Substitutions in a nanobody against a Levilactobacillus zymae sugar-phosphate isomerase

The surface this nanobody covers is made of helices, adjoining loops and a little strand, and it mixes hydrophobic side chains with charged and polar ones. It belongs to an RpiB/LacA/LacB family sugar-phosphate isomerase from Levilactobacillus zymae. All structures and binding outcomes here are computer predictions, not measurements.

Target sequence: MLKVIVGADRLGAELKDQVRRHLLAQGIIVQDVTPDNEFDYFRAGYEVGRGVVSGEFKRGFIFGSTGMGESIVANKYAGVYCALCESTKSARLARELNNANVLALGSRLVTPDLANEMVDLFMTTPFNQGAAEDPSLDVNFKHAQATERQIVAEQQKNSTN

Starting nanobody: EVQLQASGGGLVQAGGSLRLSCAASGRTSSNAIMAWFRQAPGKEREFVTAIFWSSGAASYTDSVKGRFTISRDNAKNTVYLEMNSLKPEDTAVYYCATPEMSLDINLSSESAYKYWGQGTQVTVSS

Residues are numbered sequentially along each chain, not by an antibody scheme. Every substitution is in the binder, and each variant is built on the best design so far and compared with it.

We begin with p.Ser54Ile in CDR2, where the serine makes no lasting contact with the target. If this substitution is made, the binder is predicted to bind far better. Ile54 rests against the target's His22 and Ala25, both in a helix. A branched hydrocarbon side chain probably buries surface that the small, polar serine leaves uncovered. The substitution is carried forward.

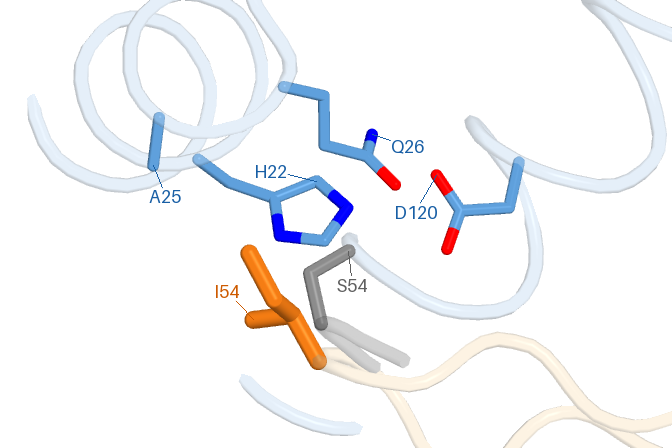
Close-up of p.Ser54Ile, with the old side chain in gray, the new one in orange, and target His22, Ala25, Gln26 and Asp120 in blue. Each close-up shows one of several predicted models, with close polar atoms joined by dashes; the description keeps to bonds found in a majority of the models.

In CDR3, p.Ile105Tyr replaces a residue that lies against target Thr124 and shares a backbone-to-backbone hydrogen bond with it. Modelling suggests much poorer binding, and no reliable bound arrangement emerges. A long aromatic side chain may fit badly where the two backbones come so close. Ile105 stays.

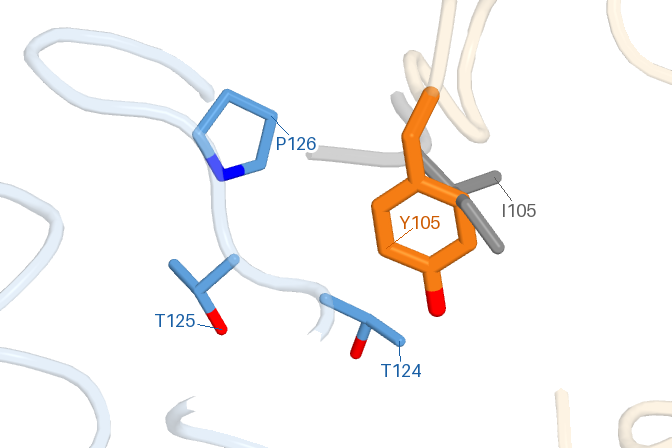
The p.Ile105Tyr variant laid onto the earlier design's pose, with target Thr124, Thr125 and Pro126.

At the same position, p.Ile105Arg puts a flexible, positive side chain in place of the isoleucine beside target Thr124. Under this substitution, the interface is expected to become far weaker. Again the binder cannot be placed with confidence. Arginine, like tyrosine, lacks the compact, branched shape that may suit this spot, and it is dropped.

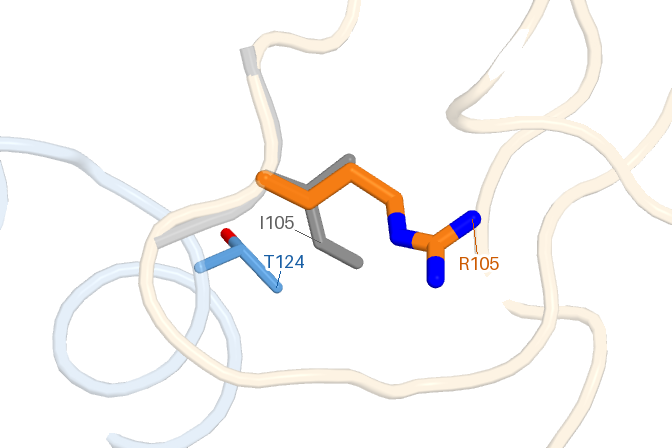
Close-up of p.Ile105Arg with target Thr124.

Another variant combines p.Ala32His in CDR1 with p.Asp104Ile in CDR3. Ala32 touches target Gln26, while Asp104 forms salt bridges with target Arg59 and Arg95, hydrogen-bonds backbone to backbone with Met123 and lies against Pro126. If both substitutions are made, predicted binding is far worse, with no dependable pose. Isoleucine cannot pair with the arginines, which is a plausible cause, but the bulkier histidine may also contribute. Neither is kept.

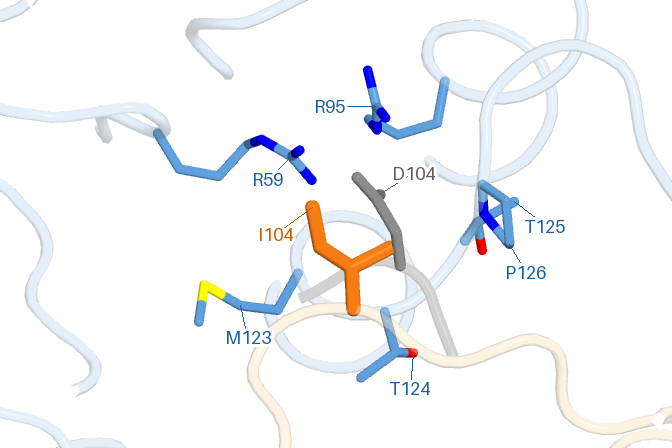
The p.Asp104Ile substitution, with the variant laid onto the earlier pose, among target Arg59, Arg95 and Met123 to Pro126.

With p.Ser102Ala, a hydroxyl is removed from a CDR3 residue that only grazes target Leu2, Met123 and Thr124. The calculation suggests much poorer binding. Ala102 grazes the same residues, but the binder shifts: its Phe52 leaves target Asp120 and Thr124 for Leu121, Ser30 replaces Ser29 against target Gln26, and Ile54 reaches target Glu117. The local contacts do not explain the loss, though the hydroxyl might help shape the loop. Ser102 is retained.

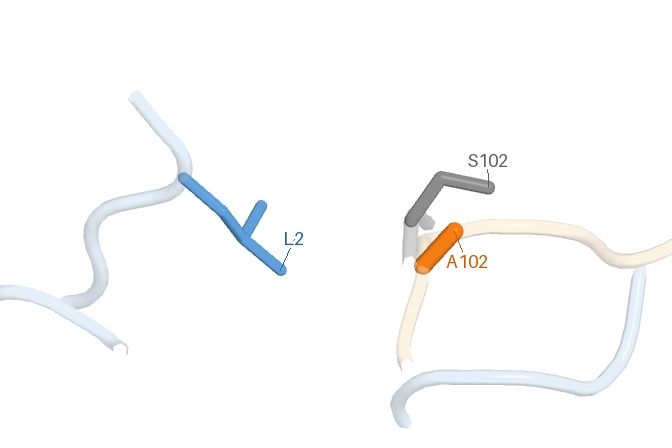
Close-up of p.Ser102Ala with target Leu2.

Back in CDR2, p.Phe52Arg replaces a ring that sits against target Asp120 and Thr124. Under this substitution, the modelled interface becomes weaker. Arg52 touches target Leu121 and hydrogen-bonds to Thr124, and the binder's Met101 gains target Gln26 and Ile28. However, Ile54 trades His22 and Ala25 for Glu117, and Ser29 loses Gln26. The new contacts apparently do not make up for the ring and the packing around it, so Phe52 stays.

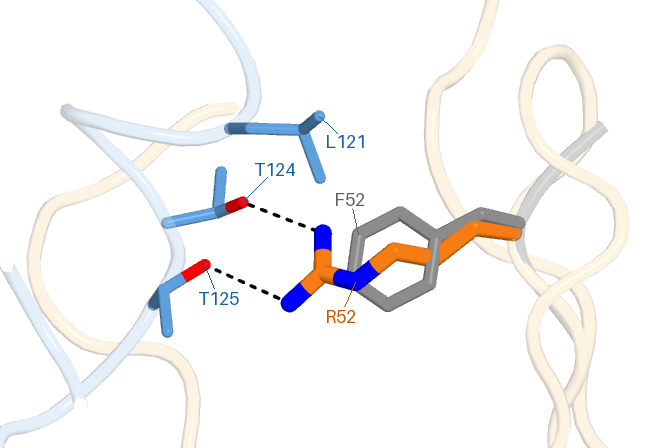
Close-up of p.Phe52Arg, with the old binder laid onto the new pose, beside target Leu121, Thr124 and Thr125.

Further along CDR3, p.Glu110Pro changes a residue with no persistent target contact. If it is made, the binder is expected to bind better. Pro110 also stays clear of the target, so direct contacts offer no explanation. Proline restricts the backbone and might steady the loop, or losing the negative charge might help. This variant becomes the best design so far.

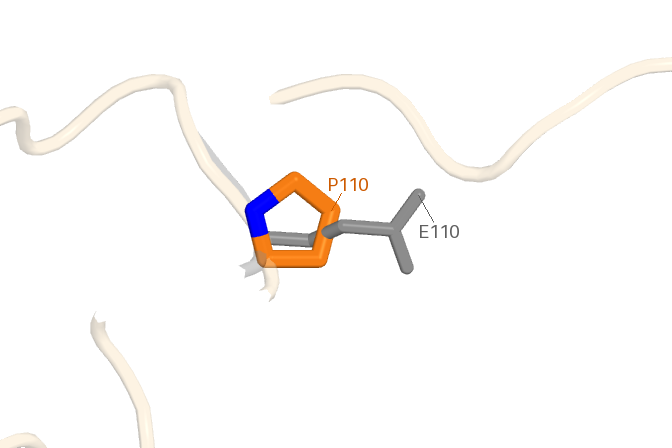
Close-up of p.Glu110Pro, with no target residue near enough to be drawn.

In CDR1, p.Asn31Arg likewise changes a residue that has no regular contact with the target. Modelling points to far poorer binding. Arg31 finds no steady partner either, leaving the cause unclear. A position that does not touch the target is evidently not always free to vary. Asn31 is kept.

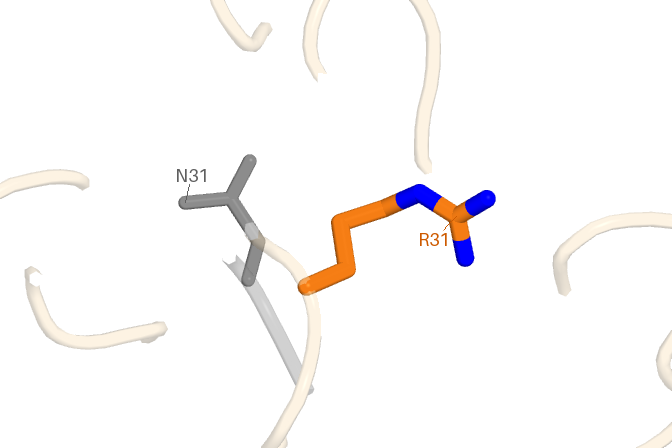
Close-up of p.Asn31Arg, with the old binder laid onto the new pose and no target residue near enough to be drawn.

Now p.Ser29Gly in CDR1 is paired with p.Ala57Phe in CDR2. Ser29 lies against target Gln26, and Ala57 against target Glu117. Under this pair, the interface is predicted to become stronger. Gly29 only brushes target Ala25 and Gln26, whereas Phe57 spreads across Thr88, Glu117 and Leu121, and the binder's Met101 picks up target Ile28. The broad ring plausibly buries more surface, but glycine's flexibility could matter too, and neither substitution is tested alone. Both are carried forward.

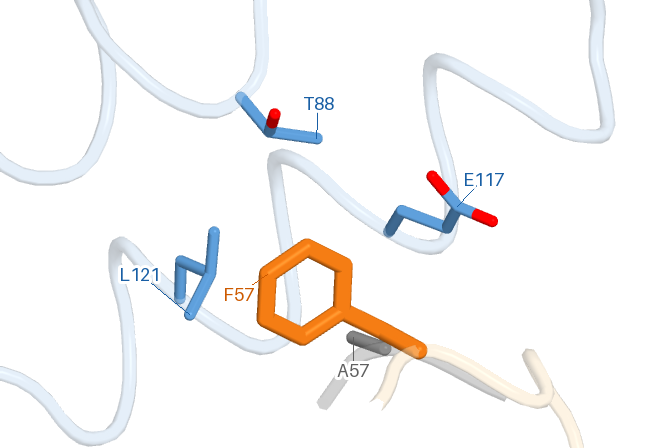
Close-up of p.Ala57Phe with target Thr88, Glu117 and Leu121.

Two neighbors in CDR3 change together in p.Leu103Tyr and p.Asp104Trp. Leu103 nestles among target Leu2, Lys58, Arg59 and Met123, and Asp104 holds the salt bridges to Arg59 and Arg95 along with its Met123 and Pro126 contacts. If both substitutions are made, computed binding is far worse, and no convincing complex is found. The large rings may crowd the site, and the acidic partner for the arginines is gone, but these effects cannot be separated. The pair is discarded.

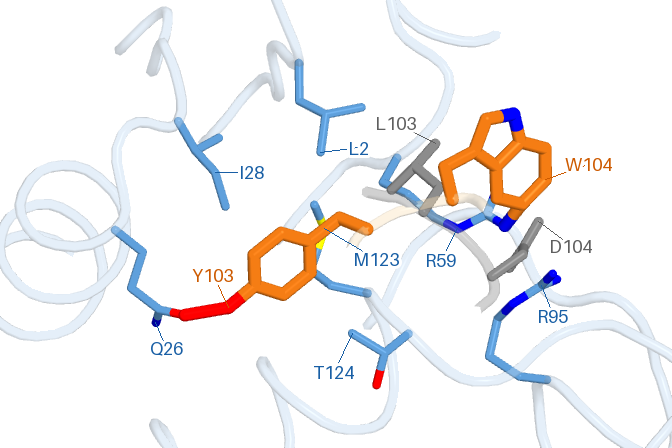
Close-up of p.Leu103Tyr and p.Asp104Trp with target Leu2, Gln26, Ile28, Arg59, Arg95, Met123 and Thr124.

The substitution p.Ala32Thr enlarges the CDR1 residue that touches target Gln26. The prediction suggests poorer binding. Thr32 still meets Gln26, but the binder's Met101 loses target Ile28. The extra bulk may disturb nearby packing while adding no new partner. Ala32 remains.

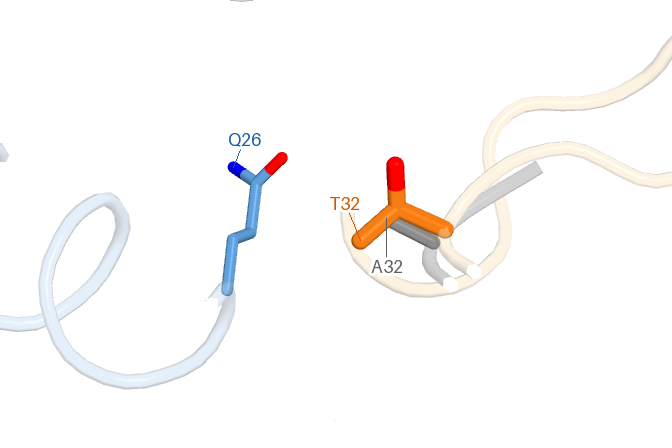
Close-up of p.Ala32Thr with target Gln26.

Nearby, p.Ser30Tyr replaces a serine that just skims target Gln26. Under this substitution, the interface is expected to become much weaker. Tyr30 makes no lasting target contact, and the binder's Met101 comes away from target Thr124. The ring may unsettle the loops, although these modest contact changes hardly account for so large a drop. Ser30 stays.

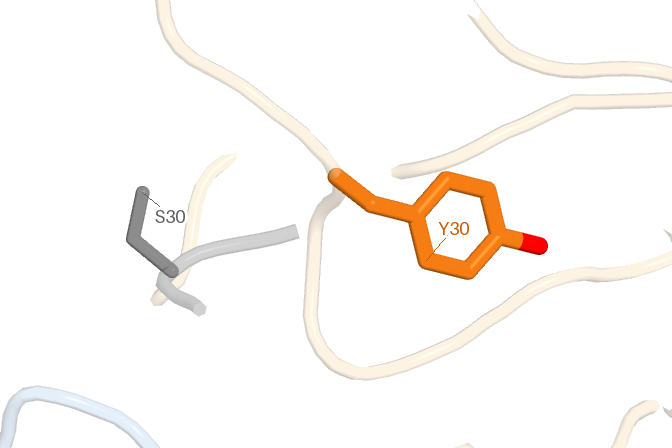
Close-up of p.Ser30Tyr, with the old binder laid onto the new pose and no target residue near enough to be drawn.

With p.Phe52Asn, a small amide replaces the ring lying against target Asp120 and Thr124. If this is done, the binder is predicted to bind far worse, and its position on the target becomes uncertain. Asparagine probably offers too little nonpolar surface to stand in for phenylalanine. It is not adopted.

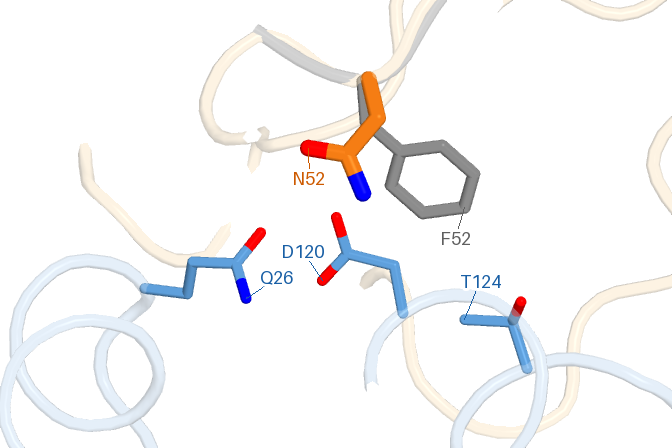
The p.Phe52Asn variant laid onto the earlier design's pose, with target Gln26, Asp120 and Thr124.

The substitution p.Phe52Leu exchanges that same ring, against target Asp120 and Thr124, for an aliphatic side chain. Modelling suggests much poorer binding. Leu52 touches target Leu121 instead, and the binder moves. Its Ile54 and Ser55 gain contacts with target Glu117, including hydrogen bonds from Ser55, but Ile54 leaves His22 and Ala25, and Ala32 leaves Gln26. Taken with arginine and asparagine, this implies that the ring's flat shape matters beyond hydrophobicity alone. Phe52 is retained.

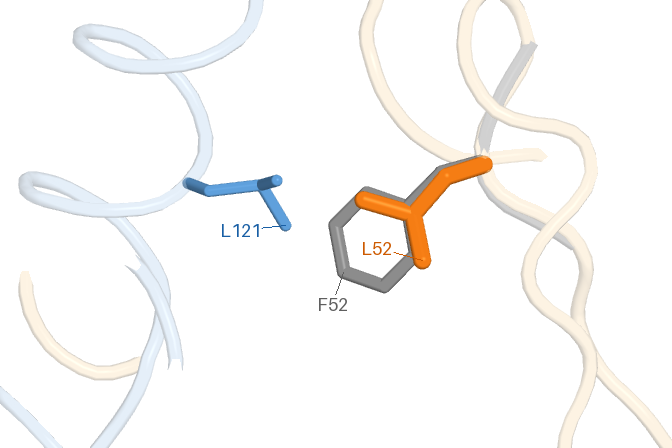
Close-up of p.Phe52Leu, with the old binder laid onto the new pose, beside target Leu121.

In CDR3, p.Ile105Ser shrinks the residue that packs against target Thr124 and hydrogen-bonds to its backbone. Under this substitution, the predicted interface becomes far weaker, with no trustworthy pose. Since small serine fares badly as well as large tyrosine and arginine, crowding cannot be the whole story. Isoleucine's branched, nonpolar side chain probably both covers Thr124 and supports the backbone pairing, and it stays.

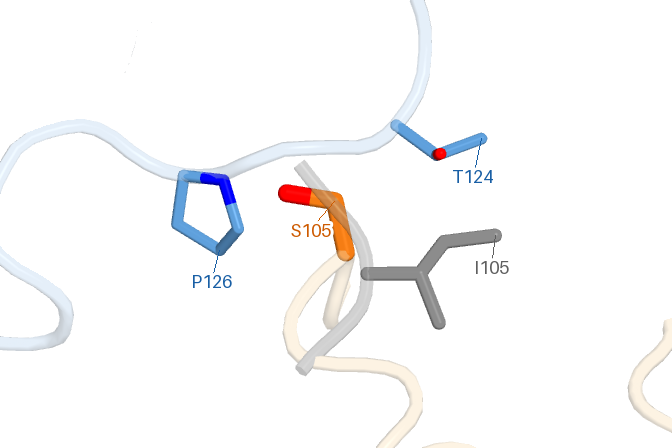
The p.Ile105Ser variant laid onto the earlier design's pose, with target Thr124 and Pro126.

The best design overall carries p.Ser29Gly, p.Ser54Ile, p.Ala57Phe and p.Glu110Pro. It is predicted to bind far better than the starting nanobody, and its interface is modelled with confidence.

Final nanobody: EVQLQASGGGLVQAGGSLRLSCAASGRTGSNAIMAWFRQAPGKEREFVTAIFWISGFASYTDSVKGRFTISRDNAKNTVYLEMNSLKPEDTAVYYCATPEMSLDINLSSPSAYKYWGQGTQVTVSS

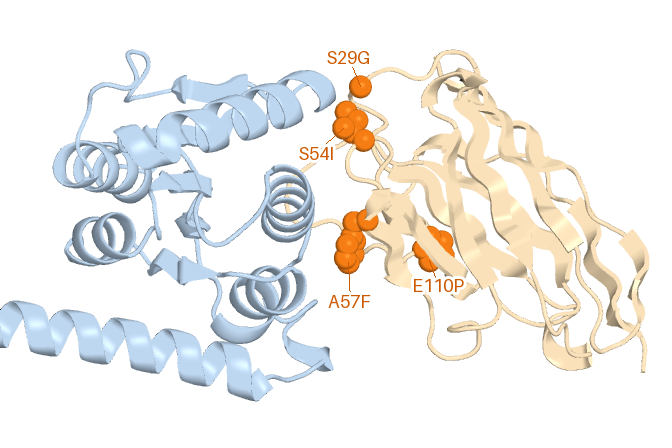
The whole final complex, with the target in pale blue, the binder in pale orange and the side chains that differ from the start as orange spheres.

For this target, the predictions favor a CDR3 that fits closely around the target's Met123 and Thr124. The binder's Met101 covers Ile28 and Thr124, Leu103 sits among Leu2, Lys58, Arg59 and Met123, and position 105 prefers isoleucine beside its backbone hydrogen bond. An acidic residue at 104 suits the target's Arg59 and Arg95, although Asp104 is only ever replaced alongside another residue.

In CDR2, they favor nonpolar side chains on the target's helices: phenylalanine at 52 against Asp120 and Thr124, and isoleucine at 54 against His22 and Ala25, with Ser55 hydrogen-bonding to Asp120. Phenylalanine at 57, over Thr88, Glu117 and Leu121, is favored in company with Gly29, and proline is favored at 110, away from the target. The changes to avoid are replacing Phe52 or Ile105, putting large rings at 103 and 104 together, removing the hydroxyl of Ser102, and enlarging CDR1 positions 30 to 32, even where the original residue makes little or no contact.